# Reading a minibinder's interface with an RH1 domain-containing protein

The surface in question is a largely helical stretch of an RH1 domain-containing protein from Bilateria, where aromatic and aliphatic side chains lie between acidic ones. A 90-residue minibinder covers it, mainly with its third and fifth helices. Every structure here is a computed model, and every binding outcome is a prediction drawn from such models rather than a measurement.

Target sequence: MEVTQNSSAMHSSTNSSSSEVVYGATGSVGSAGDDTRVMSEKVQMLASSIYKEFEIMIEKNGEDSVKNLMPLVVNVLESLDLAYLEKEECSVDLEMLKEDNEQLMTQYEREKQLRRTQDQKCLEIEDSLLEQNRELESKIESLESIMRMLELKAKNASDHG

Starting binder: MSEEEIVRRFAELSGDRGSPDLVELLELAASEDQDEFIERARRDPDLYDALREQAIRVREKISPDNPDMRRIQRRLDLGLFFAAIYVARR

A model of the two together, with the target as the first chain:
Amino acid sequence: MEVTQNSSAMHSSTNSSSSEVVYGATGSVGSAGDDTRVMSEKVQMLASSIYKEFEIMIEKNGEDSVKNLMPLVVNVLESLDLAYLEKEECSVDLEMLKEDNEQLMTQYEREKQLRRTQDQKCLEIEDSLLEQNRELESKIESLESIMRMLELKAKNASDHG
Amino acid sequence: MSEEEIVRRFAELSGDRGSPDLVELLELAASEDQDEFIERARRDPDLYDALREQAIRVREKISPDNPDMRRIQRRLDLGLFFAAIYVARR
Repeated sequence: MEVTQNSSAMHSSTNSSSSEVVYGATGSVGSAGDDTRVMSEKVQMLASSIYKEFEIMIEKNGEDSVKNLMPLVVNVLESLDLAYLEKEECSVDLEMLKEDNEQLMTQYEREKQLRRTQDQKCLEIEDSLLEQNRELESKIESLESIMRMLELKAKNASDHG
Repeated sequence: MSEEEIVRRFAELSGDRGSPDLVELLELAASEDQDEFIERARRDPDLYDALREQAIRVREKISPDNPDMRRIQRRLDLGLFFAAIYVARR
């Protein structure tokens, strides 16, 4: 087990030196810090499993048995962990876009209803103003008719004379 | 990202640029040529240990918002992990 320096109760090892950290032990690859900085646990487990298989192969067949394979495994595990990270980011992005889409749809429906309500109010106001205009025009005609009648009566009274 | 920029950023995060040999090993570890990195680490276990200590310090300081540095650190962590099998058998 690889131990961090002076951890309180729980710890992990990431070193191969003779310090308090145990080298070559389990769980040291990318296991320190928060989750956003460490390699995925699945990749760590694969790396540990492959390490153990490499040890067995070297013991039985010599160091040359894994010499060319080891760098390829490093590249594969690196790519795999990157793929997990990209998948996670894509999933987050998708969820955010779904939420944005739902908010925009809700906002669109609210604006559509508001516009419809405003259009109705505008029609009602227009109708009211047209009715007022008709009433005022009728009143003007009535007053003009009364004026003509009064002018005629005044003329008759003056002539009669 | 250039090797010079990788070295510079590692020095900034670790607080120490290190020896010219350590810088060269870091450049090998960050490259896609893992064969040369493993060979060099095997021949110089003290240098391997020094790089491993530097990587630990840098890992704790890499921002989640820096994907290039996280990629380089990931490669370095894996390379150091597997190279330990050869360093331990020396």

Each mutant is built on, and compared with, the incumbent, meaning the best design so far.

## 1. E60R, F82N and R89E

Q: Are E60R, F82N and R89E together harmful or helpful?

A: Very harmful, the prediction says, so the starting design stays. Binder Phe82 ordinarily nestles among the target's Ala47, Ile50, Tyr51, Phe54, Met70, Val73, Val74 and Leu77. Binder Arg89 rests on target Ile58, while Glu60 has no lasting partner. The mutant cannot be placed reliably on the target. A small, polar asparagine in that oily pocket is the likeliest cause, though the two charge reversals may contribute.

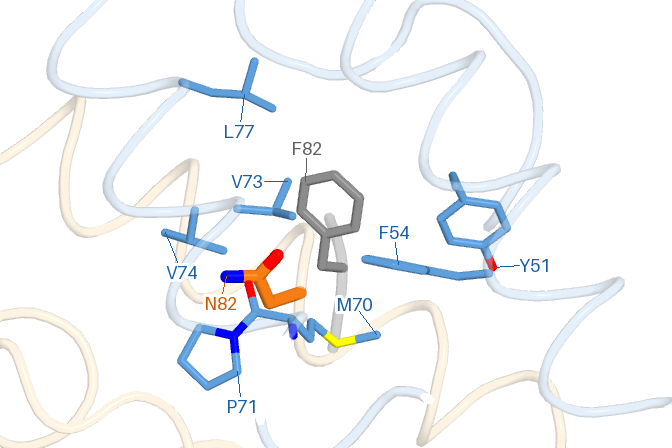
F82N beside target Tyr51, Phe54, Met70 and Leu77, with the old side chain gray, the new one orange and target residues blue. These views use one predicted model apiece and draw its polar contacts as dashes; the description keeps to bonds found in a majority of the models.

## 2. R52A, R59A and I85L

Q: Are R52A, R59A and I85L deleterious to binding of the target?

A: No, they are predicted to be neutral, and the incumbent stands. The binder's two fourth-helix arginines only graze the target, so alanines probably have little to lose. Binder Leu85 keeps isoleucine's contacts with target Tyr51, Phe54 and Ile58, and adds Glu55 and Met70 as the binder shifts. Touching more residues need not mean a better design.

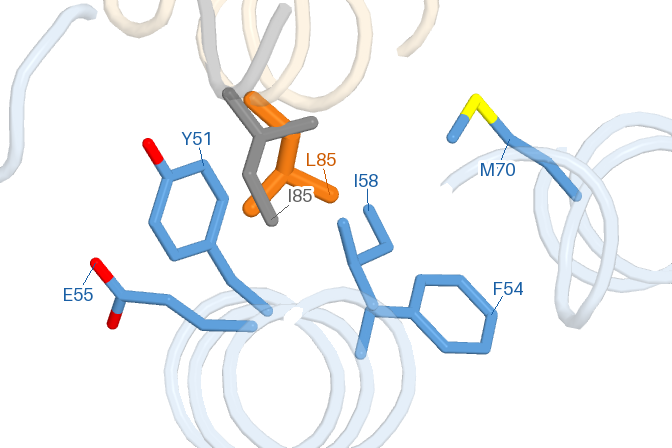
I85L with target Tyr51, Phe54, Glu55, Ile58 and Met70.

## 3. Y48R, R74E and F82M

Q: What's the verdict on Y48R, R74E and F82M?

A: Unfavourable, with much weaker predicted binding, and none is kept. Binder Tyr48 has no regular target contact, but Arg74 forms a salt bridge with target Asp81 and lies against Met39 and Glu78. A glutamate there would face like charges, while methionine at binder position 82 lacks the broad ring that fills the pocket. Either could explain why no dependable complex emerges.

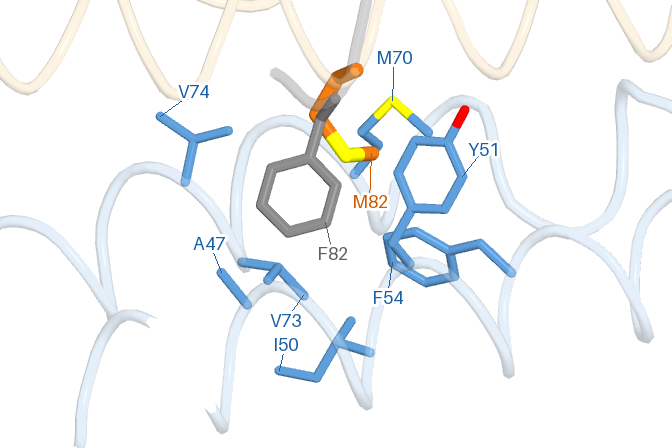
F82M among target Ala47, Ile50, Tyr51, Phe54 and Met70.

## 4. D35Y and Y86L

Q: Is the pair D35Y and Y86L harmful or helpful?

A: Helpful, apparently: predicted binding improves, and this mutant becomes the incumbent. Binder Asp35 only brushes target Lys67 and Pro71, whereas Tyr35 settles against Pro71, a natural partner for an aromatic ring. Binder Leu86 gives up tyrosine's hydrogen bond to the backbone of target Glu63, yet still packs against Glu63 and Met70.

Nearby, the backbone of binder Glu32 gains a hydrogen bond to target Asn75, and binder Gln34 leaves target Pro71. Better nonpolar packing may explain the gain, but we cannot divide it between the changes.

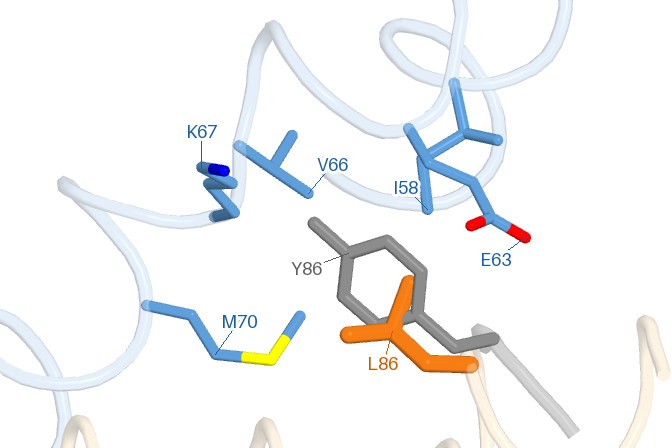
Y86L with target Ile58, Glu63, Val66, Lys67 and Met70.

## 5. F81D and F82V

Q: Are F81D and F82V deleterious to binding?

A: Yes, severely so in the prediction, and both are dropped. Binder Phe81 covers target Ala47, Ser48 and Tyr51, along with the loop from Val21 to Tyr23, while Phe82 fills the adjoining pocket. The mutant has no convincing binding position. Aspartate brings charge to a mostly nonpolar surface and valine is much smaller than phenylalanine, so the centre of the interface probably loses its fit.

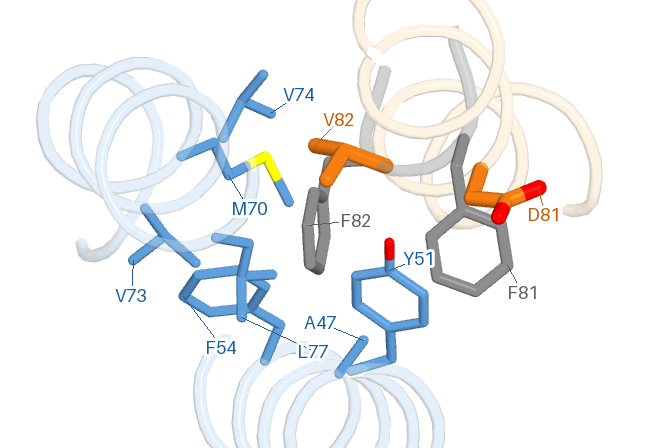
F81D and F82V near target Ala47, Tyr51, Phe54 and Leu77.

## 6. F81Y and I85L

Q: What's the verdict on F81Y and I85L?

A: Neutral. Predicted binding is essentially unchanged, so the incumbent remains. Binder Tyr81 holds target Ala47 and Tyr51 but releases Ser48 and the loop. Binder Leu85 keeps target Tyr51 and Phe54, trading Ile58 for Glu55 and Met70. As the binder moves, its Arg89 parts from target Ile58 and Glu59, and its Leu78 from target Tyr23. Keeping a ring at binder position 81 may preserve the packing that matters.

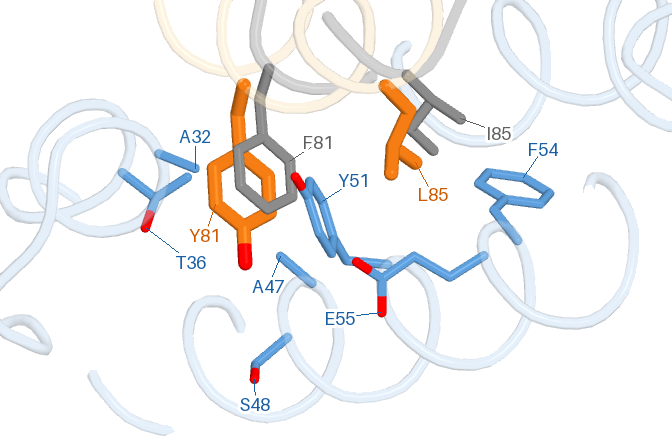
F81Y and I85L with target Ala47, Ser48, Tyr51, Phe54 and Glu55.

## 7. D77Q, G79L and V87L

Q: Are D77Q, G79L and V87L harmful or helpful?

A: Strongly harmful as a set, by prediction, and the incumbent holds. All three sit on the binder's fifth helix. Asp77 skims target Tyr23 and Val38, Gly79 skims target Val74, and Val87 makes no consistent contact. Such light contacts do not explain why the mutant finds no reliable fit.

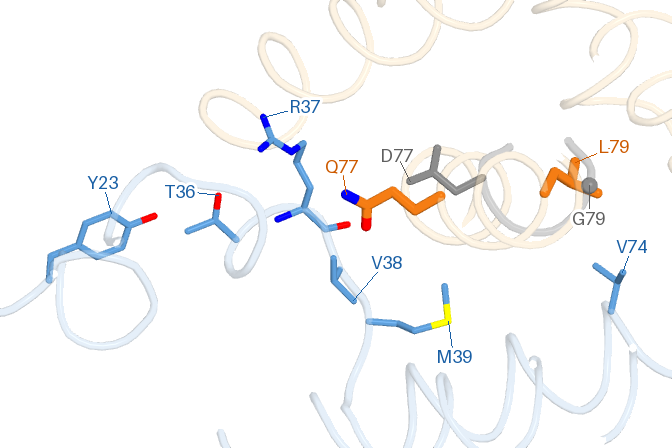
D77Q and G79L near target Tyr23, Val38, Met39 and Val74.

## 8. I38V and L86I

Q: Are I38V and L86I deleterious to binding?

A: Yes, the predicted loss is large, and neither is retained. Binder Ile38 presses on target Met70 and Pro71, and binder Leu86 on target Met70 and Glu63. After these seemingly mild changes, the model cannot settle on a complex. Valine shortens one side chain, and isoleucine moves the other's branch next to the helix backbone, so together they may spoil the fit around target Met70.

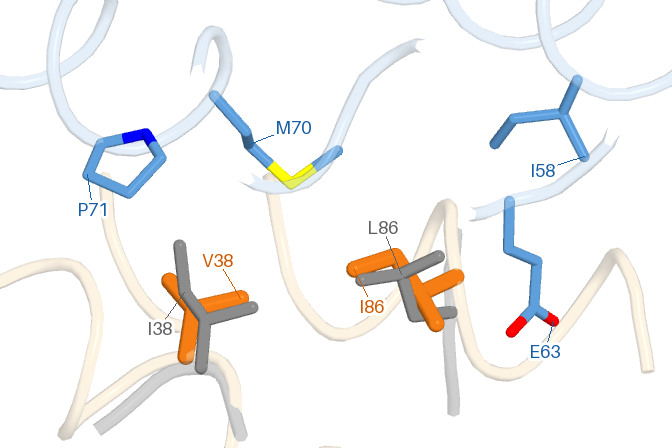
I38V and L86I with target Ile58, Glu63, Met70 and Pro71.

## 9. I38F, D77A and L86D

Q: What's the verdict on I38F, D77A and L86D?

A: Unfavourable, with far weaker binding expected, so the incumbent is kept. Again no trustworthy arrangement appears. Binder Asp77 has little contact to lose, but the other changes disturb both binder residues flanking target Met70. Phenylalanine may be too bulky in place of Ile38, and aspartate in place of Leu86 would set a negative charge beside target Glu63.

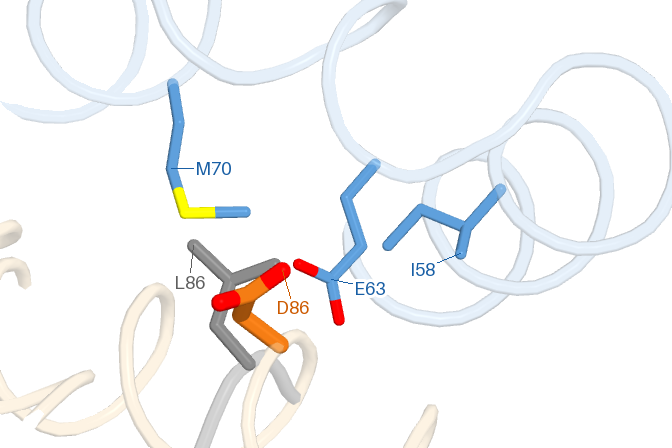
L86D beside target Ile58, Glu63 and Met70.

## 10. Q34K, G79L and I85A

Q: Are Q34K, G79L and I85A harmful or helpful?

A: Helpful, according to the prediction, and all three enter the new incumbent. Binder Gln34 touches just target Val74. Lys34 lies along target Pro71, Val74 and Asn75, hydrogen-bonds to Asn75 and forms a salt bridge with Glu78, suiting both its long hydrocarbon stem and its charged tip. Binder Leu79 packs against target Val74, which glycine hardly reaches. Binder Ala85 surrenders target Phe54 and Ile58 but stays on Tyr51, adding a hydrogen bond through its own backbone.

The binder also repositions. Its Glu60 pairs with target Arg37 and its Arg70 packs against target Thr36 and Arg37, while its Glu32 loses the bond to target Asn75 and its Arg74 loses packing on target Glu78 and Asp81. No single change can claim the gain, but G79L, also present in mutant 7, is evidently acceptable in this company.

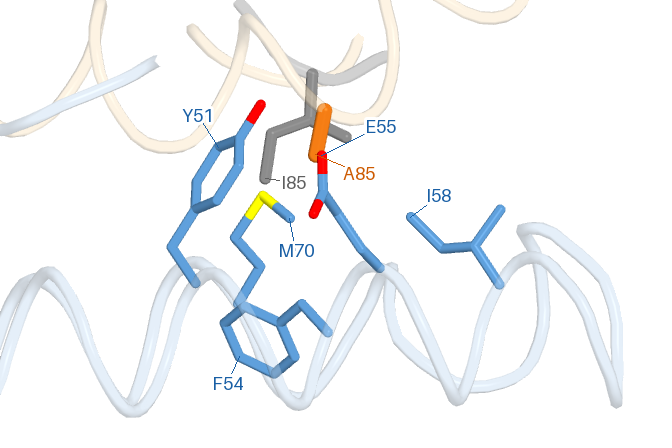
I85A with target Tyr51, Phe54, Glu55, Ile58 and Met70.

## 11. D49E and D77Q

Q: Are D49E and D77Q deleterious to binding?

A: No, the pair is computed to be neutral and is not adopted. Binder position 49 has no stable target contact with either acid. Binder Gln77 brushes target Val38 and Met39 instead of Arg37. Binder Glu60, Arg70 and Gln73 all lose contacts with target Arg37 at no evident cost, suggesting that this edge is forgiving. Suspicion for mutant 7 now leans toward V87L, although the background differs.

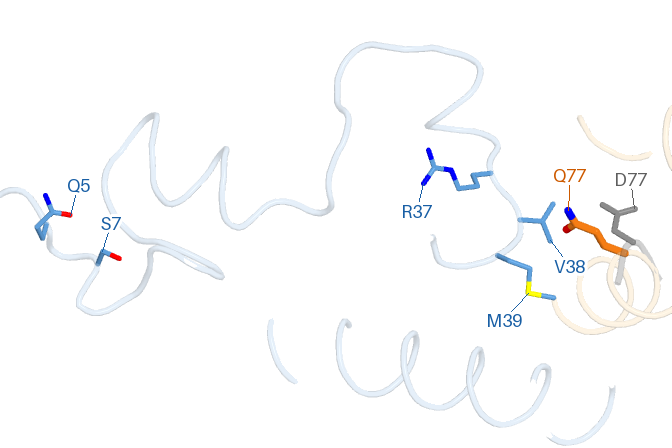
D77Q near target Arg37, Val38 and Met39.

## 12. D49E and D65R

Q: What's the verdict on D49E and D65R?

A: Neutral, with predicted binding about level and the incumbent unchanged. Neither binder position, 49 in the fourth helix or 65 in a loop, engages the target steadily before or after, which probably explains the indifference. Binder Glu60 loses its salt bridge to target Arg37, while binder Gln73, Arg74 and Asp77 gain contacts with target Arg37, Val38 and Tyr23, respectively.

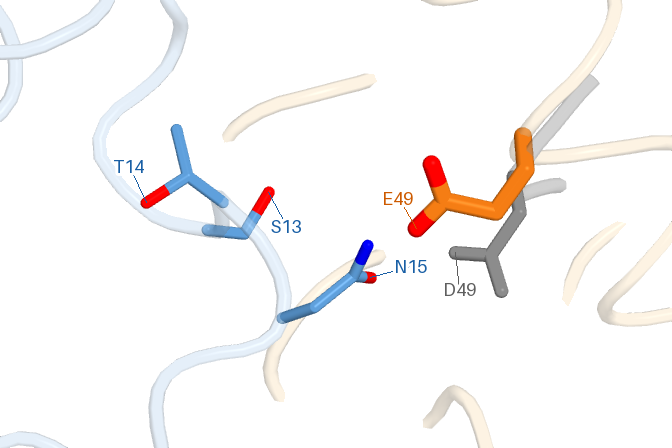
D49E with target Ser13, Thr14 and Asn15.

## 13. E60R, F82I and R89F

Q: Are E60R, F82I and R89F harmful or helpful?

A: Very harmful, apparently: the prediction yields no credible complex, and the incumbent stays. E60R turns a salt bridge with target Arg37 into likely repulsion, but mutants 11 and 12 lose that bridge harmlessly. R89F alters the contact with target Ile58. The stronger suspect is F82I, since isoleucine is hydrophobic but cannot reproduce a flat ring in the pocket.

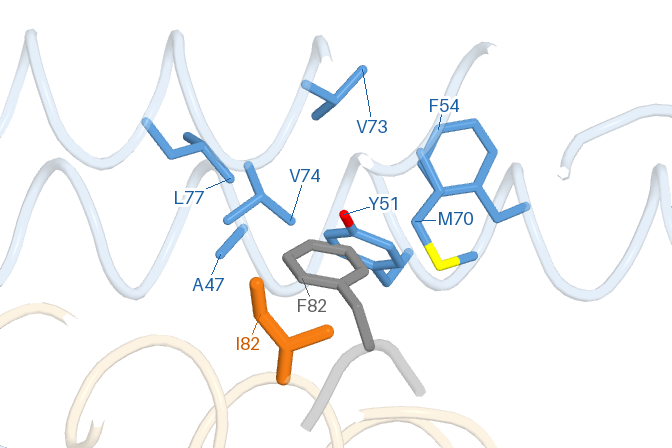
F82I among target Tyr51, Phe54, Met70, Val73 and Leu77.

## 14. E39G, F82M and A84V

Q: Are E39G, F82M and A84V deleterious to binding?

A: Yes, markedly so in the model, and they are discarded. Binder Glu39 and Ala84 only graze target Lys67 and Tyr51, respectively, though glycine and valine could weaken their helices. As in mutant 3, methionine replaces binder Phe82 and the complex becomes uncertain. That recurrence points to the missing ring without proving it.

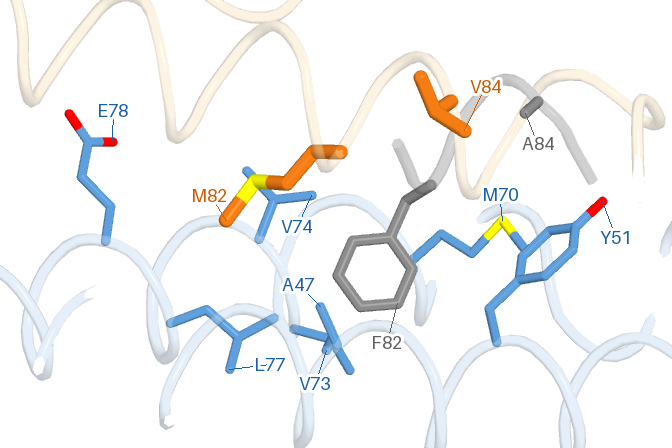
F82M and A84V near target Ala47, Tyr51, Met70 and Leu77.

## 15. D77Q and A84S

Q: What's the verdict on D77Q and A84S?

A: Neutral, with no real change in predicted binding, so the incumbent continues. Binder Gln77 now packs against target Val21 and Met39, and Ser84 turns alanine's glancing contact with target Tyr51 into a hydrogen bond. The binder shifts, its Tyr35 reaching target Asn68 as its Glu60 and Arg70 leave target Arg37. The new hydrogen bond may merely replace one with water.

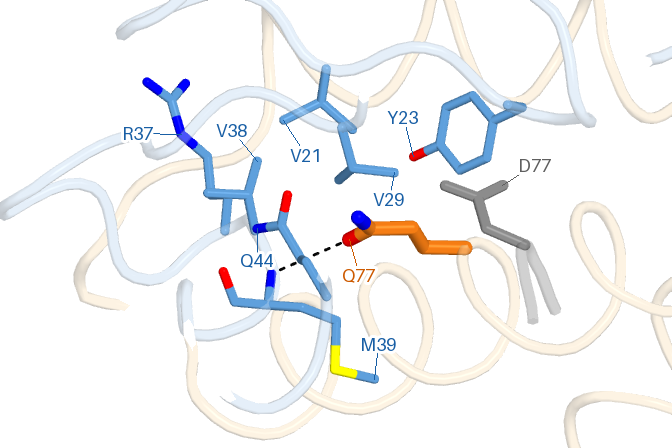
D77Q with target Val21, Tyr23, Arg37, Val38 and Met39.

## 16. D49Y, R70S and Q73W

Q: Are D49Y, R70S and Q73W harmful or helpful?

A: Neither, the prediction suggests, and they are not carried forward. Binder Tyr49 finds no steady partner. Binder Ser70 keeps arginine's contacts with target Thr36 and Arg37 and hydrogen-bonds to Thr36, while Trp73 forfeits glutamine's bond to the Arg37 backbone. Binder Arg59 and Ile62 pick up target Arg37, and binder Asp77 bonds to target Tyr23. This edge seems to exchange partners freely.

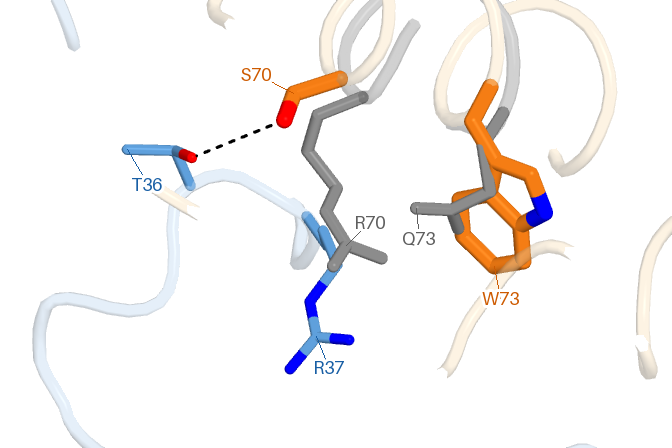
R70S and Q73W with target Thr36 and Arg37.

## What this target wants from a binder

The best design is mutant 10, which carries Q34K, D35Y, G79L, I85A and Y86L. Its modelled interface is confident, and it is predicted to bind far better than the start.

Final binder: MSEEEIVRRFAELSGDRGSPDLVELLELAASEDKYEFIERARRDPDLYDALREQAIRVREKISPDNPDMRRIQRRLDLLLFFAAALVARR

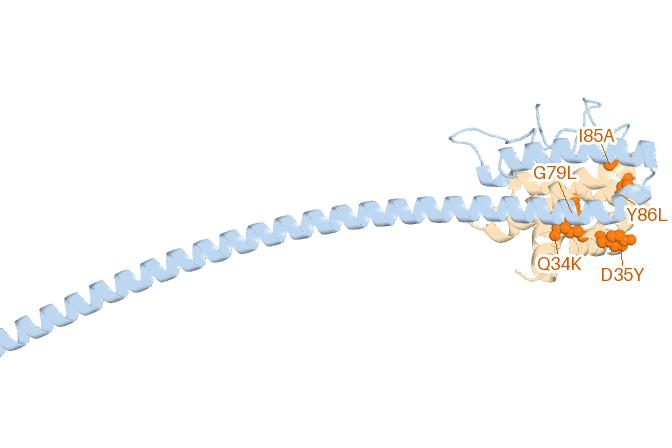
The final complex, with the target pale blue, the binder pale orange and side chains that differ from the start as orange spheres.

The predictions favour a nonpolar centre built on binder Phe82, in the pocket lined by target Tyr51, Phe54, Met70 and their neighbours. Every mutant replacing it fares much worse, though always with other changes present. Binder position 81 suits an aromatic ring, phenylalanine or tyrosine. Binder Ile38 and Leu86 fit around target Met70, Leu78 and Leu79 cover target Val74, and Tyr35 meets target Pro71. Binder position 85 accepts isoleucine, leucine or alanine, with alanine in the best design.

Around that centre, the models favour positive side chains facing the target's acids: binder Lys34 and Arg75 at Glu78, Arg74 at Asp81, and Arg42 at Glu63. Changes at binder positions 49, 65, 70, 73 and 77 can be tolerated but show no predicted gain. The results argue against acids at binder positions 74, 81 and 86, against reshaping positions 38 and 86 together, and above all against giving up the ring of Phe82.